# Side-chain changes in a minibinder against a SUKH-3 immunity protein

The target is the SUKH-3 immunity protein of a toxin-antitoxin system from Actinomycetes.

Target sequence: MIELGADPVGRIRQIFAAAVADGLRGDSVSGASDAEIDAWATGQGARAVPAAVREVLRLLGRDHGLWLAGSSLGVVAVQRQAKNHLVATLPSLGDPLVDPEGALVLVDHQSYTFHVVDGADLDLPDPPVWLVTEREGSEKRWGTVSFWFRALTPDVARLRERLEIMQELDSGRVPGWARFIEPR

Starting binder sequence: RRRDLFVFYYRDEDGDNWVEFYYTDEDGNDHMYVVLVSDFDEEMLDWIEDRFGGRYRIFFFRFR

This is the structural model for those sequences.
């Protein structure tokens, strides 16, 4: 039995593989190279990339497909500007992070909501992820990156149900994102 | 007639609150947005109606 805290890389791969086995097309995403991931982290001022973060970005770091669709996620979409916005927001929320300058911004939703790993936690293989919302607050919403990744992973059955409902109520064209879901 | 906007919202097994938006804009582009929210309240629903209600017929679905 694999200890959940001892193999976050394997856990992330398993979560991804299960989604694909359920009918999510694997070519709906594209991963980043280690060189791209390292440059991305350095560009944000981070000292390291936790193993769990690296594995997520290896899977979908260039194009995150249906993972949190509509938000910016990964090494292309989330750059220094997102980090600057986060750092500007944190004082009004009581400076919740130990090392905001060294933090990694994983997700940026319109400079309003951020998913963040504290710079002080970058030596952990599977650190907590903070949810930071401008003018509302911050919290350590997910205890580990691997739990965060599971929470964001598309549920193929749910997506098929969405398509069914939409087609029953509106017989318009099939939305483009449906191509990433294997037909039943 | 107005195009349709589908809004699905639910709380997952970990207690996270999700809102999903599905629509096609006037240029024919398909949109899918998945947003984490603090809570499902009347203010959130009013915001969605205010933002989209003039251009879209909105269907709200609560799951679980």
């Amino acid at each position: 039995m694999i200890e959940l805290g001892a193999d976050p890389v394997g856990r992330i791969r398993q979560i991804f593989a299960a989604a694909v086995a359920d009918g999510l097309r694997g070519d709906s995403v594209s991963g980043a190279s280690d060189a791209e991931i390292d440059a991305w982290a350095t560009g944000q001022g981070a000292r390291a990339v936790p193993a769990a973060v690296r594995e997520v970005l290896r899977l979908l770091g260039r194009d995150h497909g249906l993972w949190l669709a509509g938000s910016s996620l990964g090494v292309v979409a989330v750059q220094r500007q997102a980090k600057n916005h986060l750092v500007a927001t944190l004082p009004s929320l009581g400076d919740p992070l130990v090392d905001p300058e060294g933090a990694l911004v994983l997700v940026d939703h319109q400079s309003y909501t951020f998913h963040v790993v504290d710079g002080a936690d970058l030596d952990l293989p599977d650190p907590p992820v903070w949810l930071v919302t401008e003018r509302e607050g911050s919290e350590k919403r997910w205890g580990t990156v691997s739990f965060w990744f599971r929470a964001l992973t598309p549920d193929v059955a749910r997506l098929r149900e969405r398509l069914e409902i939409m087609q029953e109520l509106d017989s318009g064209r099939v939305p483009g994102w449906a191509r990433f879901i294997e037909p039943r | 007639r107005r195009r349709d906007l589908f809004v699905f919202y639910y709380r997952d097994e970990d207690g996270d609150n999700w809102v999903e938006f599905y629509y096609t804009d006037e240029d024919g582009n398909d949109h899918m947005y998945v947003v984490l929210v603090s809570d499902f309240d009347e203010e959130m629903l009013d915001w969605i109606e205010d933002r989209f209600g003039g251009r879209y017929r909105i269907f709200f679905f609560r799951f679980r």

All structures and outcomes described here are computed rather than measured, and real binding may differ.

## D30R + R64D

This candidate is far inferior by the score to its parent, the starting design. In the parent, Asp30 on the binder's third strand forms a salt bridge with target Arg173, rests against Pro175 and hydrogen-bonds to the Gly176 backbone. Binder Arg64 has no lasting contact. The candidate cannot be placed reliably on the target. Repulsion between the new arginine and Arg173 is a plausible cause, although the changes are not tested separately.

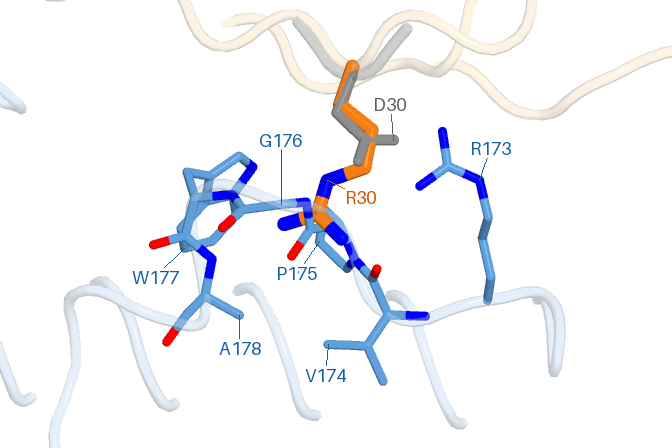
D30R overlaid on the parent's pose beside target residues Arg173 to Ala178, with the old side chain gray, the new one orange and the target's residues blue. The close-ups each come from a single predicted structure, whose polar contacts are dashed; the discussion ignores those that don't recur across predictions.

## N29D + R57L

Predicted affinity falls sharply. Neither binder Asn29, on the third strand, nor Arg57, on the fourth, engages the target consistently, yet the candidate has no dependable binding mode. Both changes make the binder more negative, but the contacts do not explain the loss.

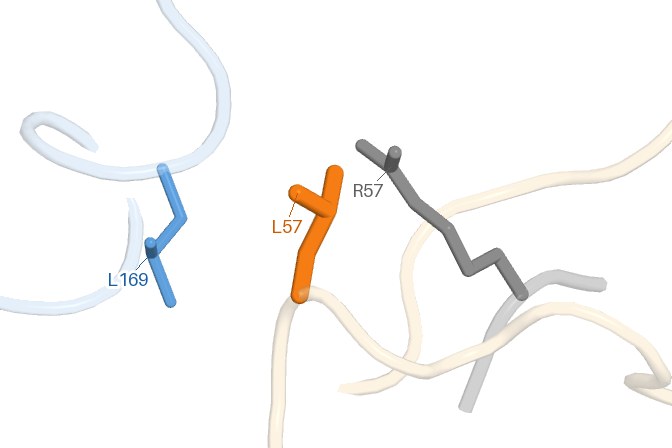
R57L superimposed on the parent's pose, with target Leu169.

## M32I + G54E

The pair is predicted to be strongly deleterious. Met32, on the binder's third strand, lies against target Leu66, Ala69 and Trp177, whereas binder Gly54 sits in a loop without a regular partner. The new complex is uncertain. Branched isoleucine may fit this hydrophobic patch less well than flexible methionine, or losing glycine may strain the loop.

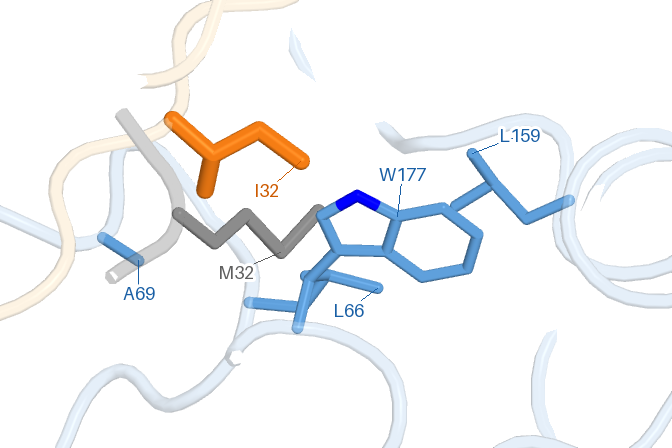
M32I with target Leu66, Ala69, Leu159 and Trp177.

## F59Q + R64E

These changes are predicted to diminish binding greatly. Phe59, on the binder's fourth strand, covers target Leu169, and polar glutamine is probably a poor substitute there. With no reliable structure for the candidate, however, a contribution from the charge reversal at the binder's terminus cannot be excluded.

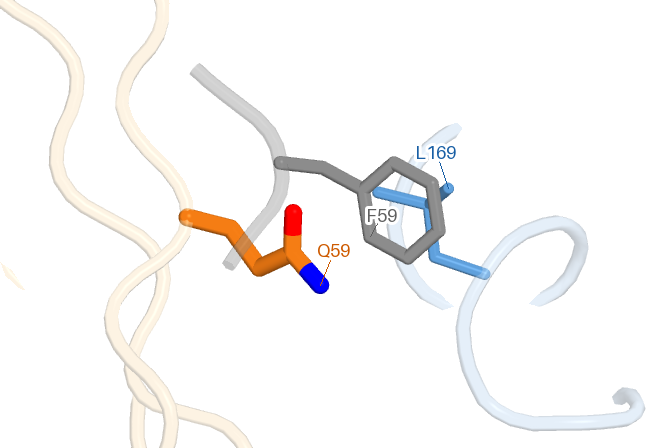
F59Q with target Leu169.

## D4E + D30E

The candidate is inferior by the score, and the starting design remains the parent. On the binder's first strand, Glu4 now touches target Asp170 but preserves the opposition of like charges. Binder Glu30 keeps its contacts with target Pro175 and Gly176 while losing the salt bridge to Arg173. This suggests that side-chain length matters at position 30 even when charge is conserved.

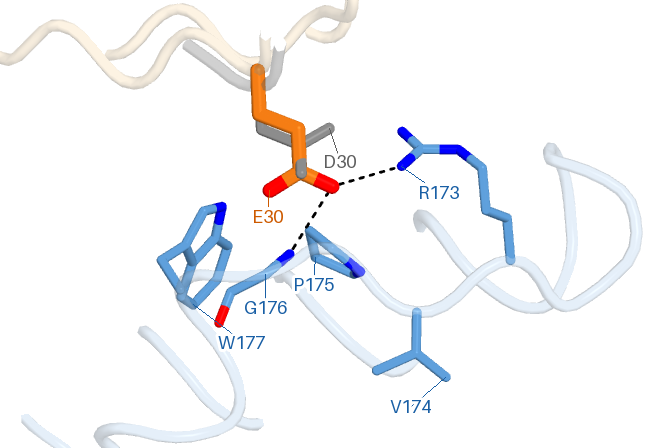
D30E with target residues Arg173 to Trp177.

## Y22F + S38R

Predicted affinity rises, and this candidate becomes the parent. On the binder's second strand, Phe22 meets target Arg162, Met166 and Trp177 just as tyrosine does. In a binder loop, Arg38 replaces an unengaged serine and forms a salt bridge with target Glu136. Elsewhere, binder Phe63 loses contact with target Glu161. The added charge pair is the most visible explanation, though removing the tyrosine hydroxyl may also help.

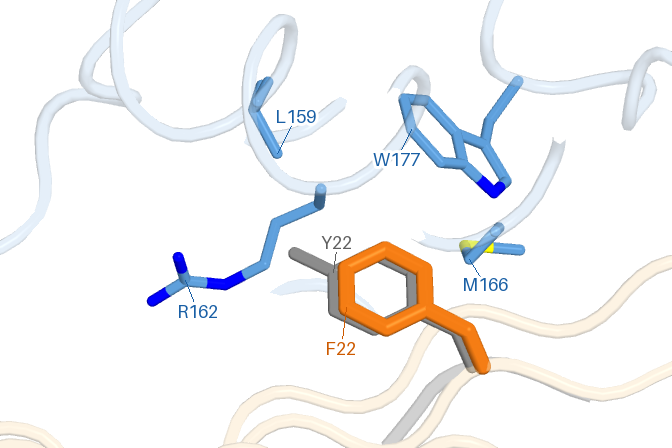
Y22F with target Leu159, Arg162, Met166 and Trp177.

## Y10H + R57K

Together these changes are predicted to be beneficial, and both are carried forward. His10, on the binder's first strand, preserves tyrosine's hydrogen bond and packing with target Arg158. Binder Lys57 gives up arginine's marginal contact with target Leu169, while binder Phe8 gains a contact with target Met166. The smaller ring at position 10 may let the strand settle against the target helix, but neither change is isolated here.

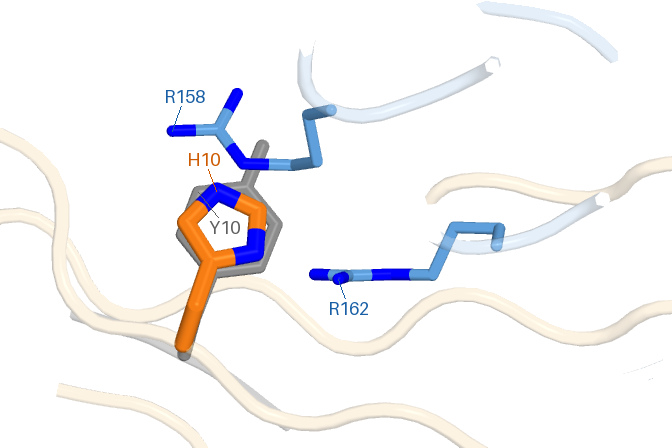
Y10H with target Arg158 and Arg162.

## D30G + F59V

By the score, this candidate is far inferior to the parent. Binder Gly30 loses the salt bridge to target Arg173 and the hydrogen bond to Gly176, and only grazes residues 175 to 177. Binder Val59 scarcely reaches target Leu169. Binder Arg3 also comes near the like charge of target Arg173. Shortening both side chains appears to remove two supports at once.

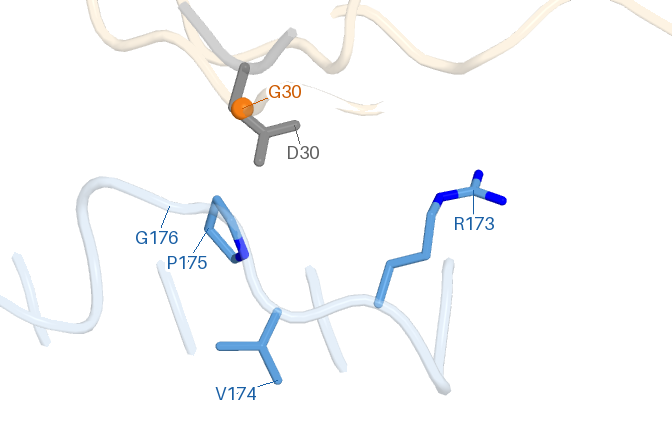
D30G with target Arg173, Val174, Pro175 and Gly176.

## M32E + L36K

A large fall in predicted affinity follows. In the parent's third strand, Met32 occupies the target patch of Leu66, Ala69 and Trp177, and Leu36 leans on target Trp142. With both positions charged, no trustworthy complex emerges. The likely reason is the cost of stripping water from charged groups at nonpolar surfaces.

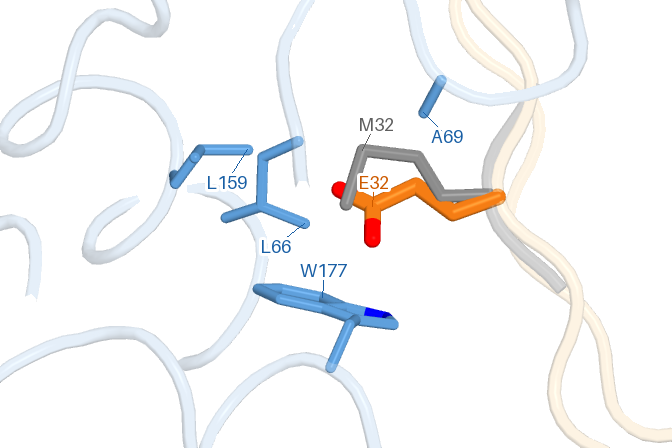
M32E overlaid on the parent's pose, with target Leu66, Ala69, Leu159 and Trp177.

## F6W + E20D

This combination is predicted to diminish binding severely. The local partners persist: first-strand Trp6 still touches target Met166 and Leu169, and second-strand Asp20 still pairs with target Arg162. The binder as a whole shifts, however. Its His10 loses the hydrogen bond to target Arg158, its Asp14 the salt bridge to Arg150, and its Phe61 the contact with Leu169. Accommodating a larger ring and a shorter acid may therefore cost interactions elsewhere.

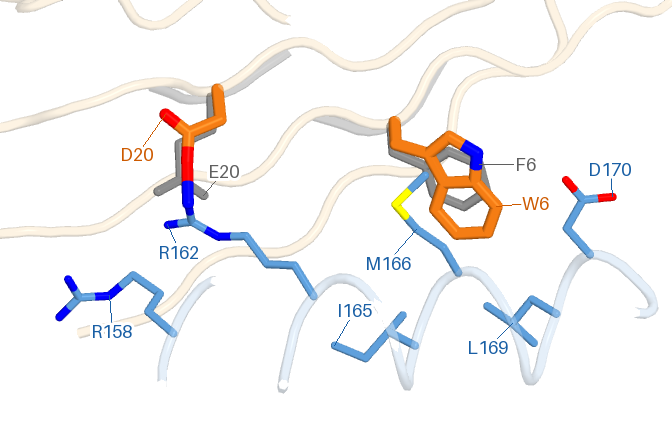
F6W + E20D with target Arg158, Arg162, Ile165, Met166, Leu169 and Asp170.

## D4N + Y33H

The two changes are predicted to boost binding, and the candidate becomes the parent. Binder Asn4 forms a hydrogen bond with target Asp170, where aspartate places two negative charges close together. On the binder's third strand, His33 rests on target Gly70 as tyrosine does. Relief of repulsion is the likelier source of the gain, consistent with the lack of benefit in the Glu4 candidate, although His33 may contribute.

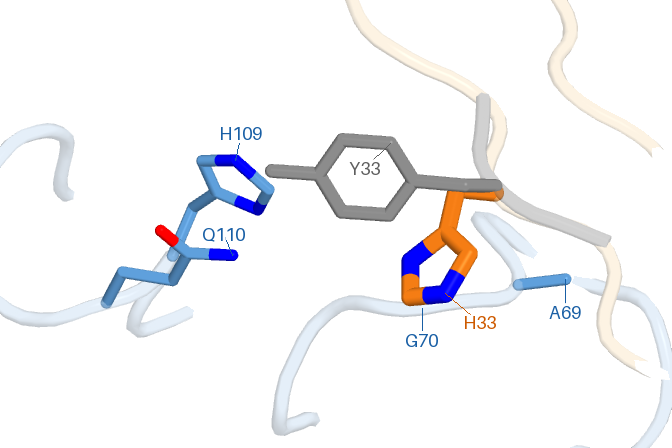
Y33H with target Ala69, Gly70, His109 and Gln110.

## D14N + V35R

The net effect is predicted to be neutral, so the parent is retained. In a binder loop, Asn14 stays against target Phe147 but loses the salt bridge to Arg150. On the third strand, binder Arg35 packs against and hydrogen-bonds to target His109, which valine only brushes. The loss and gain may cancel, or both may be small.

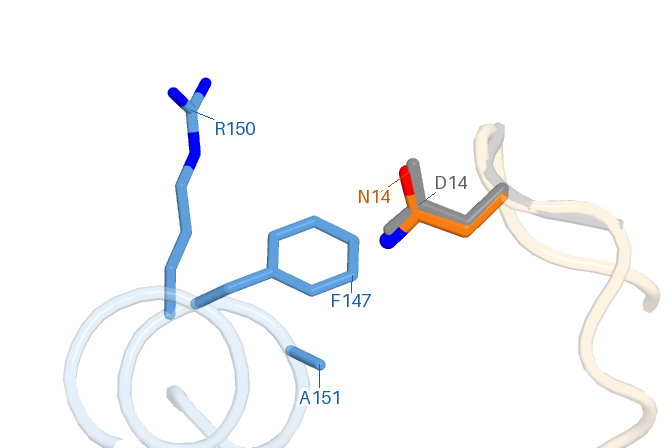
D14N with target Phe147, Arg150 and Ala151.

## F8L + F63Y

Predicted affinity falls steeply. In the parent, first-strand Phe8 spans Arg162, Ile165 and Met166 of the target helix, and Phe63, near the binder's end, also touches Arg162. The candidate's placement is unresolved. Leucine is hydrophobic but may lack the broad face needed here, and the hydroxyl added at position 63 could also interfere.

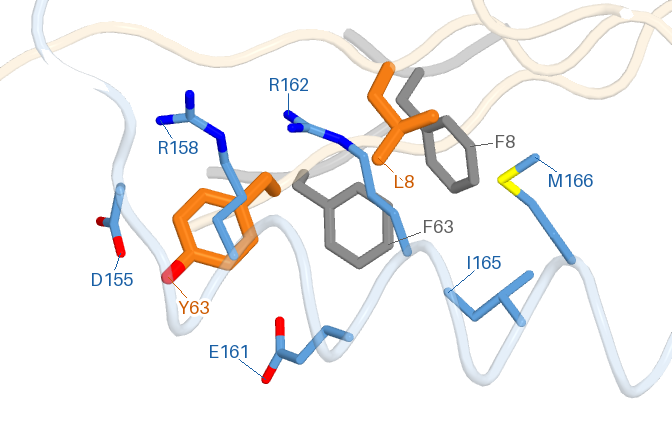
F8L + F63Y with target Asp155, Arg158, Glu161, Arg162, Ile165 and Met166.

## D14N + K57R

This candidate is about level with the parent by the score and is not adopted. Binder Asn14 again keeps target Phe147 and gives up Arg150, while binder Arg57 regains a glancing contact with target Leu169. With so little visible compensation, the Asp14 salt bridge appears dispensable, perhaps because the parent's Glu13 also pairs with Arg150.

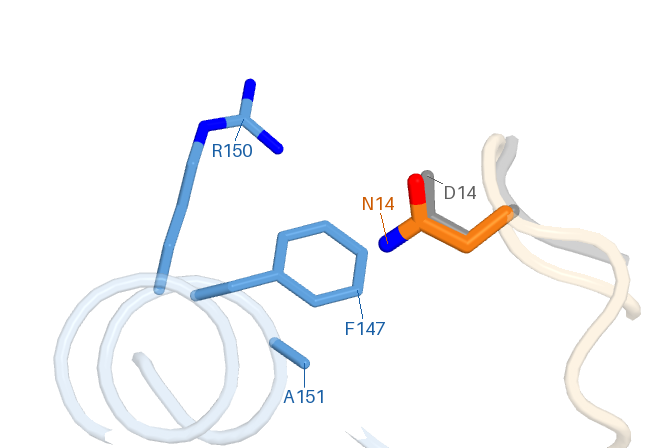
D14N beside target Phe147, Arg150 and Ala151.

## F8N + F63Y

These changes are predicted to be highly deleterious. Small, polar asparagine replaces the binder ring that covers target Arg162, Ile165 and Met166, and no credible arrangement is found. Loss of that ring could explain both this result and the Leu8 result, but both candidates also carry Tyr63.

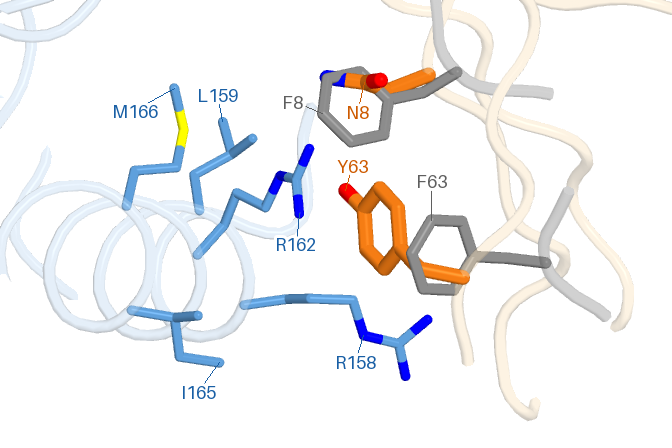
F8N + F63Y with target Arg158, Leu159, Arg162, Ile165 and Met166.

## F8E + F22I

The candidate is greatly inferior by the score. Binder Phe8 and Phe22 share target Arg162 and Met166 as partners, and also reach Ile165 and Trp177, respectively. Without the two rings, the binding geometry is uncertain. Glutamate could in principle pair with Arg162, but that seems insufficient to replace the aromatic packing.

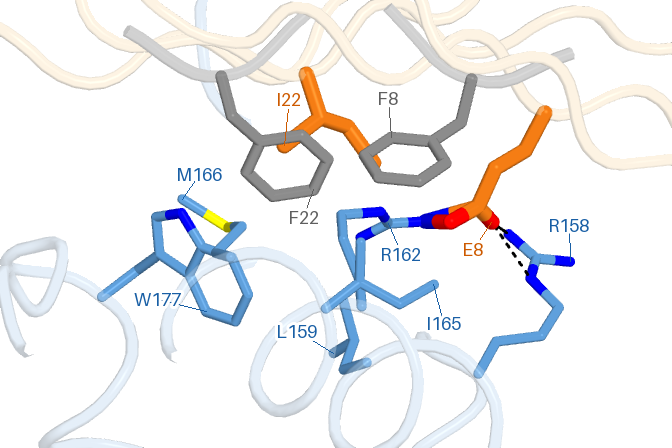
F8E + F22I with target Arg158, Leu159, Arg162, Ile165, Met166 and Trp177.

## D4N + Y10H + Y22F + Y33H + S38R + R57K

The best design combines the three retained pairs of changes. It is far superior by the score to the starting design, and its interface is predicted with confidence.

Final binder sequence: RRRNLFVFYHRDEDGDNWVEFFYTDEDGNDHMHVVLVRDFDEEMLDWIEDRFGGRYKIFFFRFR

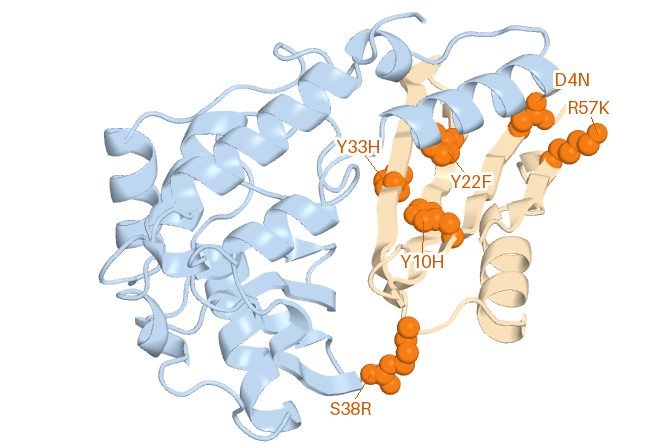
The whole final complex, with the target pale blue, the binder pale orange and the side chains that differ from the start as orange spheres.

## What the predictions favor

The predictions favor an aromatic binder face against the target helix bearing Arg162, Ile165, Met166 and Leu169, supplied by phenylalanines at positions 6, 8, 22, 59, 61 and 63. Alongside it, they favor nonpolar Met32 against target Leu66, Ala69 and Trp177, and Leu36 against target Trp142.

Around this core, the preferred polar residues complement the target's charges. Binder Glu20 and Asp30 pair with target Arg162 and Arg173, binder Arg38 meets target Glu136, and neutral Asn4 faces target Asp170. Histidine is accommodated at binder positions 10 and 33, and the charge at position 14 appears optional.

Because the changes come in pairs, individual preferences remain inferences. The predictions argue against shrinking the core rings, putting charges on nonpolar patches and leaving an acid beside target Asp170. They also discourage enlarging binder Phe6 or altering the length of the acids at positions 20 and 30.